Client: What chemical problem does this site on a bacterial PIN domain-containing protein pose?

Consultant: Its helices and loops mix hydrophobic side chains with acids and bases, so a binder must cover greasy patches while accommodating both charges. Every structure and outcome here is a computational prediction, with nothing measured.

Client: The target is: MFISKRFMKRKVYIETSVISYVTARPSKTILGAAHQQLTLAWWETRSQYDLVVSELVLRECGAGNPDAAKKRLTVLHDVPLILITEQALKIANSLIEKGIVLAKAAEDALHIAIATVHGVDYLLT

The starting antibody Fv, numbered sequentially along each chain, is: VH: EVKLQESGGGLVQPGGSLKLSCATSGFTFSDYFMYWVRQTPEKRLEWVAYIRNLVDSTYYPDTVKGRFTISRDNAKNTLYLQMSRLKSEDTAMYYCARDWRGGAMGYWGQGTTVTVSS VL: DIVLTQSPSSLSASLGDTITITCHASQNILFFLSWYQQKPGNIPKLLIYKADKLATGVPSRFSGSGSGTGFTLTISSLQPEDIATYYCQQNTLPPSTFGGGTKLEIK

A model of the two together, with the target as the first chain:
Amino acid sequence: MFISKRFMKRKVYIETSVISYVTARPSKTILGAAHQQLTLAWWETRSQYDLVVSELVLRECGAGNPDAAKKRLTVLHDVPLILITEQALKIANSLIEKGIVLAKAAEDALHIAIATVHGVDYLLT
Amino acid sequence: EVKLQESGGGLVQPGGSLKLSCATSGFTFSDYFMYWVRQTPEKRLEWVAYIRNLVDSTYYPDTVKGRFTISRDNAKNTLYLQMSRLKSEDTAMYYCARDWRGGAMGYWGQGTTVTVSS
Amino acid sequence: DIVLTQSPSSLSASLGDTITITCHASQNILFFLSWYQQKPGNIPKLLIYKADKLATGVPSRFSGSGSGTGFTLTISSLQPEDIATYYCQQNTLPPSTFGGGTKLEIK
């Protein structure tokens, strides 16, 4: 039996800030505009990757101004969703308890934990 | 205005089946996760099904897994709950609910009553 | 499954009182905890989401606090319309679960 090696696309976990840059009006600051332009340039290459988001990303994208939230959620319509798992929650709590991530950054700890459990290649933020 | 309206409840014998519907309007249905939640005669609230905006992304608690099937028709703006092998413990008011912020249920229908009795 | 234990199961208080209701989670759920009010004969209404965020149109006399395993709903300056059953709900880990409810009566 000949087994051809399948080359899987790199898996990228998209964090909320990326979607915010993709859907926002042009930034008025020089640094913000540069970051937004780099994000948009990467976004145009997204077909080269397997994109994923979590329920946490969707909850964050659905918050705030309803019109802006709709734009963010529309961009994510076809992106596969991964669950918050018990393993991810345990990792996030451990990061906070050990002081690796501050308690006020609990959402960041959870993003890192979700990406870790699902074995993504990149976390884009 | 967000509107959710359940229908299809009724009296059914144990082992029977029932299909509930939830007609929605006032929002882009395909953008939102949807839930079925039931309230027992003892006033306990129990989540019974969850469906993401993608049709194949469903989740159930063990108490109804294998017996209940949530589905959605995004073209008709309608959520469904197919219930099979009904037990007396399934007697409840059944609500559909829309996801809100941070995993909360901000919009609830008026409910439809399911009674499972011999 | 995550078990939420509400305390007390019922209470009676006077108009103008400040009361607290607690919700204890069987494991750390961070902060995705919501509170609902259900007045007699009505559907549930969202009060608090993400432990301490007030839902739209909810009076400021309602407040939430807590994280991890311990959460509190506080109602200050009790009004006659606050007669209801109050439920907590976690949505951190599927399946989402509710507390058993706290029935509030005003004497």

What does heavy Gly102→Asp + light Pro94→Lys do?

Consultant: Predicted binding is improved, making this the running best. In light CDR3, proline only grazes target Ile84, whereas lysine forms a salt bridge with target Glu55 and rests against Leu83, despite the like charge of Arg59 nearby. Heavy position 102 hardly reaches the target either way. The bridge is a plausible cause, though neither replacement is isolated.

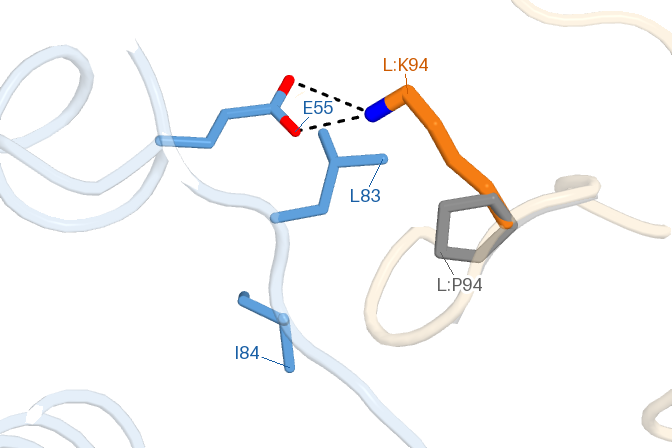
Light Pro94→Lys near target Glu55, Leu83 and Ile84, with the old side chain gray, the new orange and target residues blue. These views use one predicted model apiece and draw its polar contacts as dashes; some don't hold up in repeat predictions, and the text doesn't count them.

Client: Next, heavy Asn53→Gln + heavy Met105→Leu + light Thr92→Val?

Consultant: Predicted binding is essentially unchanged, so the running best stays. In heavy CDR2, Asn53 skims target His77, while the longer glutamine hydrogen-bonds to the Leu58 backbone and touches Leu58 and Leu73. Light Val92 adds target Ile84 to threonine's Leu89 contact. Heavy position 105 stays clear of the target. The contacts don't explain the lack of gain.

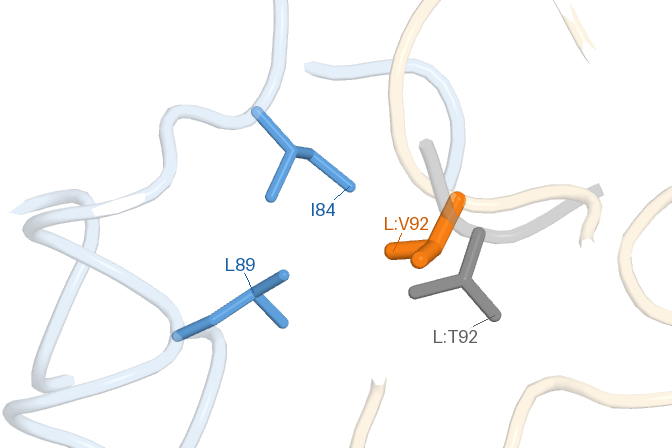
Light Thr92→Val beside target Ile84 and Leu89.

Client: And heavy Phe33→Ala + heavy Asn53→Gln?

Consultant: This scores level with the running best and is set aside. Alanine in heavy CDR1 gives up the ring's contact with target Leu58, and glutamine now lies against target His77. A loss and a gain may cancel.

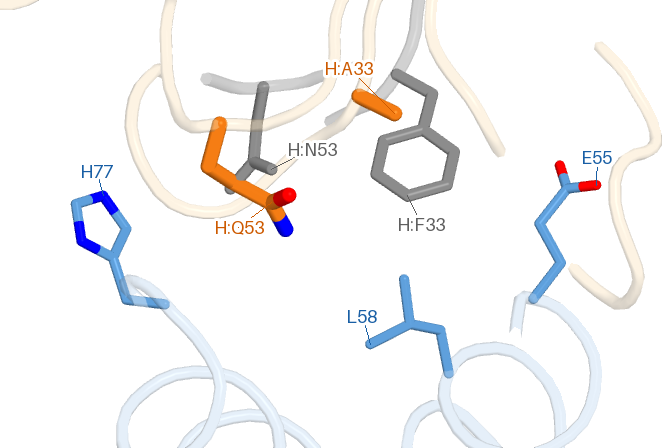
Heavy Asn53→Gln + heavy Phe33→Ala with target Glu55, Leu58 and His77.

Client: What about heavy Asp31→Val + light Phe32→His + light Thr92→Phe?

Consultant: It is predicted to bind far worse. Valine cannot keep heavy Asp31's salt bridge to target Lys70, histidine is more polar than the ring touching target Leu56, and phenylalanine might crowd target Leu89. These are guesses, since no reliable bound arrangement emerges.

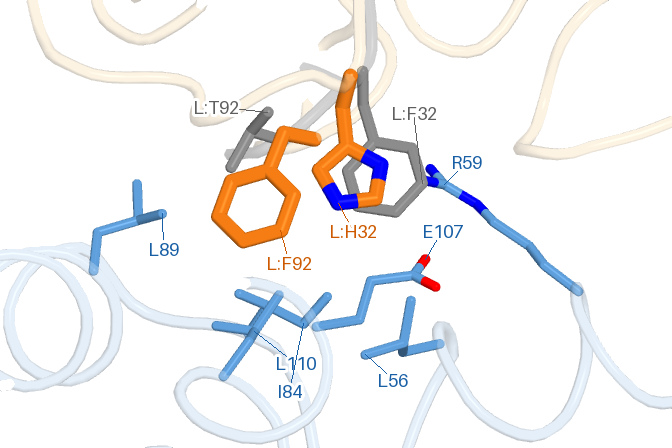
Light Thr92→Phe + light Phe32→His with target Leu56, Arg59, Ile84, Leu89, Glu107 and Leu110.

Client: How does heavy Asn53→Gln + heavy Trp100→Gly + light Thr92→Val fare?

Consultant: It scores above the running best, and all three carry forward. Heavy Gln53 again bonds to the target's Leu58 backbone and touches Leu73. Light Val92, with a methyl replacing threonine's hydroxyl, spans hydrophobic Ile84 and Leu89. That pair brought no gain alongside heavy Met105→Leu, so the third replacement seems to matter. Neither tryptophan nor glycine at heavy 100 holds a target contact, which suggests an indirect effect, perhaps on CDR3 shape.

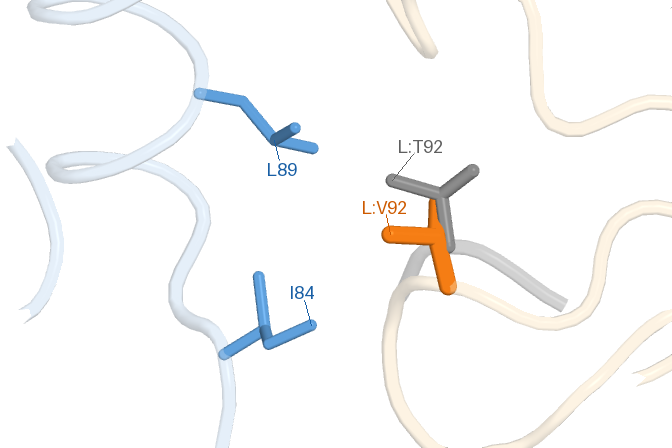
Light Thr92→Val against target Ile84 and Leu89.

Client: Then heavy Gln53→Arg + heavy Asp102→Gly + light Val92→Thr?

Consultant: Predicted binding is reduced. Arginine bonds to the target's Leu76 backbone, abandoning Leu58 and Leu73, and threonine loses target Ile84. Glycine removes an acid from beside target Glu107, but any relief is apparently outweighed.

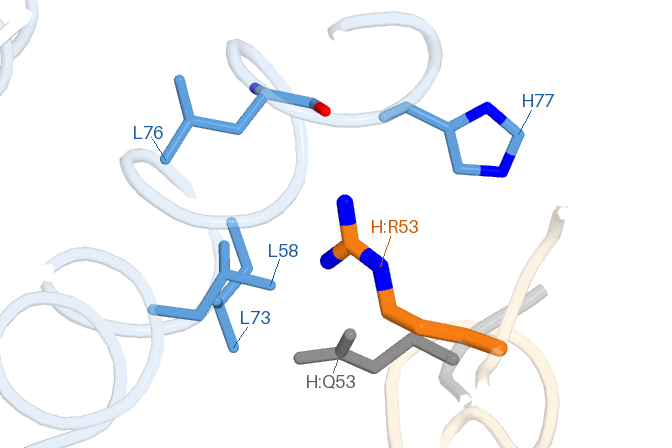
Heavy Gln53→Arg, with the old binder laid onto the new pose, near target Leu58, Leu73, Leu76 and His77.

Client: What follows from heavy Phe29→Val + heavy Tyr50→Lys?

Consultant: The pair is predicted to boost binding and joins the running best. Heavy Tyr50 hydrogen-bonds to target Glu55; lysine offers that acid a full positive charge and forms a salt bridge, while light Lys94 loses its own. Heavy CDR2 may be the better place to serve Glu55 from. Heavy position 29 has no lasting target contact, but could contribute indirectly.

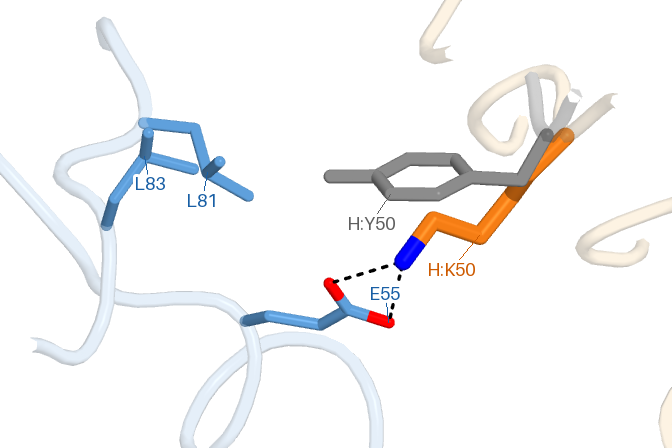
Heavy Tyr50→Lys with target Glu55, Leu81 and Leu83.

Client: And heavy Phe33→Gly + heavy Gln53→Leu + heavy Val55→Thr?

Consultant: That design is predicted to bind worse. All three positions let go of the target: 33 of Glu55 and Leu58, 53 of Leu58 and Leu73, and 55 of His77. Leucine's side chain cannot supply glutamine's hydrogen bond. Heavy Arg52 also loses its bonds to the target backbone, suggesting that the loop shifts.

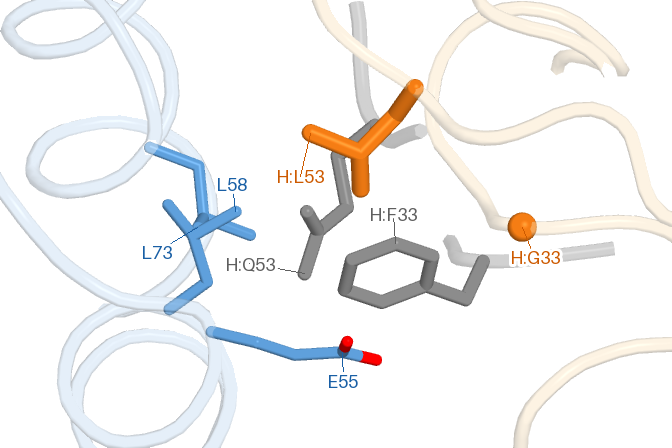
Heavy Gln53→Leu + heavy Phe33→Gly near target Glu55, Leu58 and Leu73.

Client: What of light Leu30→Ser + light Val92→Ser?

Consultant: It scores below the running best. Both serines still touch target Leu89, but position 30, in CDR1, loses Leu110 and position 92 loses Ile84. Small polar side chains probably cover this hydrophobic patch poorly.

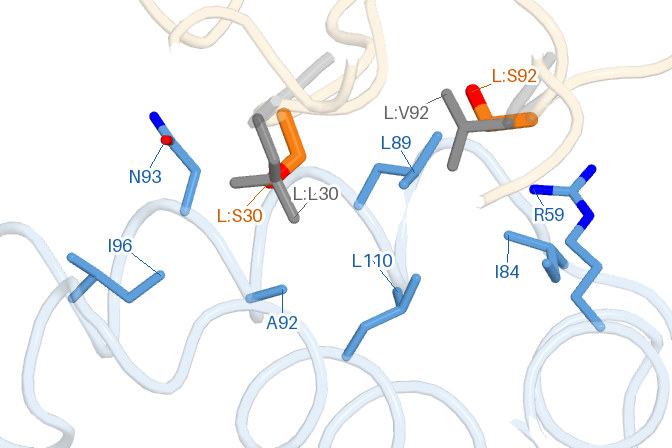
Light Leu30→Ser + light Val92→Ser with target Arg59, Ile84, Leu89, Ala92, Asn93, Ile96 and Leu110.

Client: Next, heavy Asp102→Ser + light Leu30→Ile + light Leu93→Tyr?

Consultant: These are predicted to diminish binding sharply. Isoleucine keeps target Leu89 but loses Leu110. Tyrosine keeps target Thr85, Glu86 and Leu89 but loses Ile84, perhaps because its rigid ring fits less well. Serine leaves the vicinity of target Glu107 without finding a partner. Such modest contact changes hardly account for so large a drop.

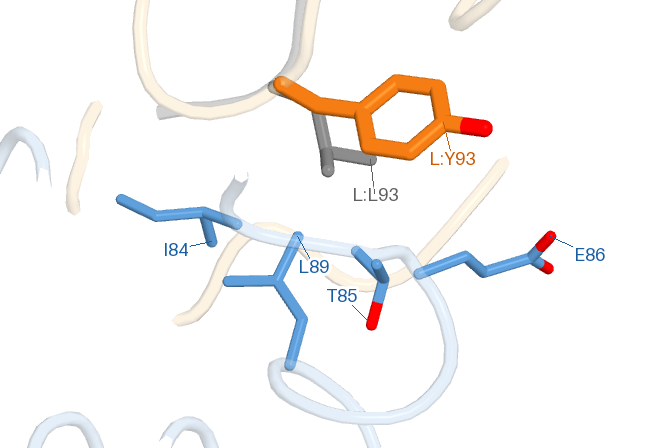
Light Leu93→Tyr beside target Ile84, Thr85, Glu86 and Leu89.

Client: And heavy Asp102→Ser + light Leu30→Ala?

Consultant: Predicted binding holds steady, and the running best stands. Serine swaps likely repulsion from target Glu107 for a hydrogen bond, while alanine trades target Leu110 for Asn93 and keeps Leu89. Losing Leu110 thus looks tolerable, and the previous step's drop more likely involves its tyrosine or isoleucine than the shared serine.

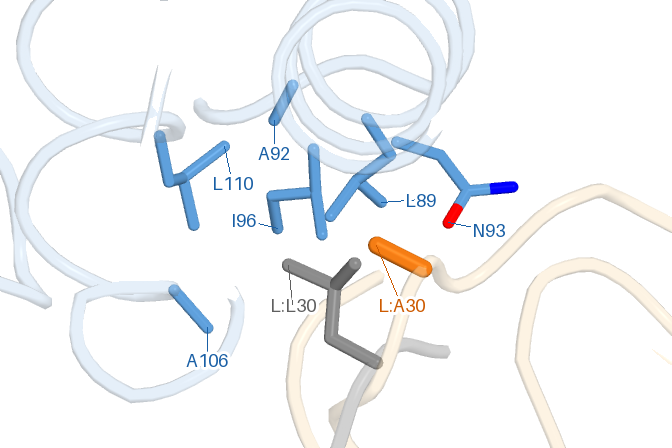
Light Leu30→Ala with target Leu89, Ala92, Asn93, Ile96, Ala106 and Leu110.

Client: How about heavy Asp31→Ser + heavy Arg52→Ser + light Val92→Ser?

Consultant: It scores far below the running best. Heavy position 31 forfeits the salt bridge to target Lys70. Heavy Arg52 lies along target Leu58 and hydrogen-bonds to the Leu76 and Val79 backbones, all apparently beyond serine's reach. Light position 92 again loses target Ile84. The blame cannot be apportioned.

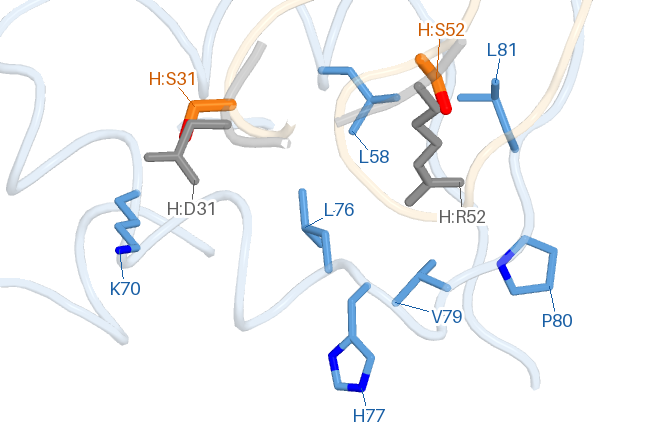
Heavy Arg52→Ser + heavy Asp31→Ser near target Leu58, Lys70, Leu76, His77, Val79, Pro80 and Leu81.

Client: What happens with heavy Gln53→Trp + light Val92→Trp?

Consultant: Predicted binding is greatly reduced, and the complex cannot be modelled with confidence. Glutamine fits by target Leu58 and Leu73, valine by Ile84 and Leu89, and tryptophan may be too large for either space. Both designs with an aromatic ring at light 92 fall steeply, though each carries other replacements.

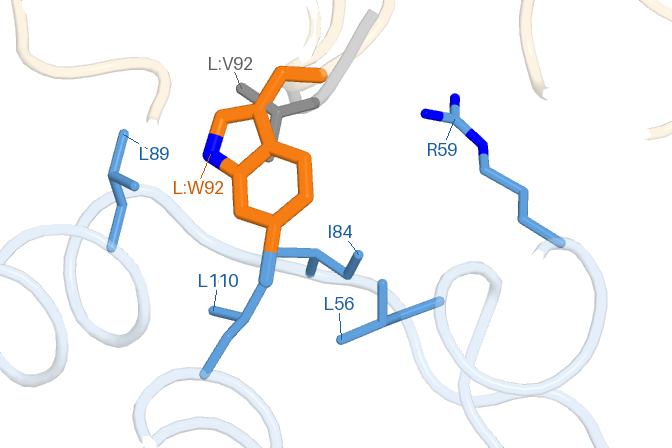
Light Val92→Trp with target Leu56, Arg59, Ile84, Leu89 and Leu110.

Client: And heavy Val55→Gln + heavy Asp102→Met + light Leu93→Thr?

Consultant: This scores about the same as the running best and is not kept. Glutamine exchanges packing against target His77 for a bond to its backbone. Methionine rests on target Arg59, with no charge to oppose Glu107. Threonine retains leucine's contacts with target Ile84, Thr85, Glu86 and Leu89, so a smaller residue seems acceptable there.

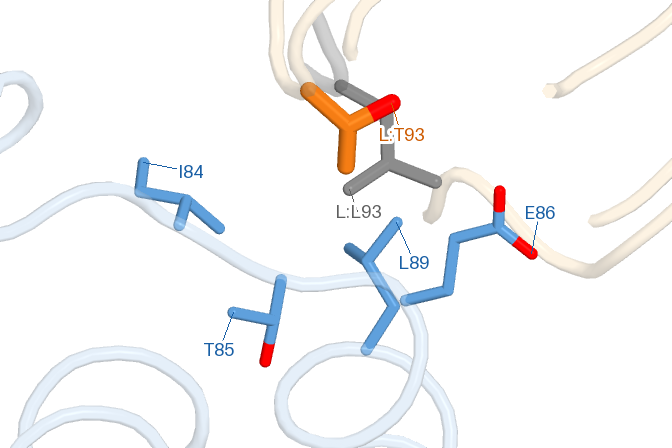
Light Leu93→Thr against target Ile84, Thr85, Glu86 and Leu89.

Client: Which design is best overall?

Consultant: The one from step seven, predicted to bind far better than the start, with moderate confidence in its interface. It carries heavy Phe29→Val + Tyr50→Lys + Asn53→Gln + Trp100→Gly + Gly102→Asp and light Thr92→Val + Pro94→Lys.

Its sequence is: VH: EVKLQESGGGLVQPGGSLKLSCATSGFTVSDYFMYWVRQTPEKRLEWVAKIRQLVDSTYYPDTVKGRFTISRDNAKNTLYLQMSRLKSEDTAMYYCARDGRDGAMGYWGQGTTVTVSS VL: DIVLTQSPSSLSASLGDTITITCHASQNILFFLSWYQQKPGNIPKLLIYKADKLATGVPSRFSGSGSGTGFTLTISSLQPEDIATYYCQQNVLKPSTFGGGTKLEIK

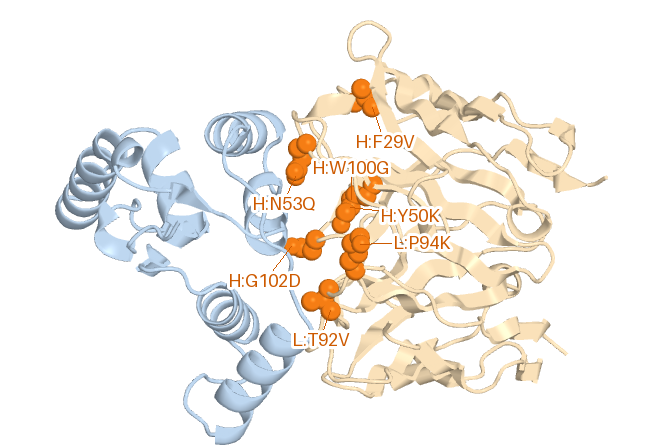
The final complex, with the target pale blue, the binder pale orange and side chains differing from the start as orange spheres.

Client: So what does this target want from a binder?

Consultant: Allowing that replacements always come in groups, the predictions favor complementary charges: heavy Lys50 for target Glu55, heavy Asp31 for Lys70, and light Lys50 for Glu107. They favor long hydrogen-bond donors, heavy Arg52 and Gln53, reaching the target backbone at Leu76, Val79 and Leu58. They also favor compact side chains over target Ile84 and Leu89, with valine at light 92 and leucine or threonine at light 93. Light Phe31 and Phe32 cover the neighboring surface around target Ala106, Leu56 and Leu110.

Heavy 102 appears permissive, and light 30 can accept alanine in combination. The predictions argue against bulky rings at heavy 53 or light 92 and 93, against serine on the hydrophobic patch, and against stripping out the side chains at heavy 31 and 52 together.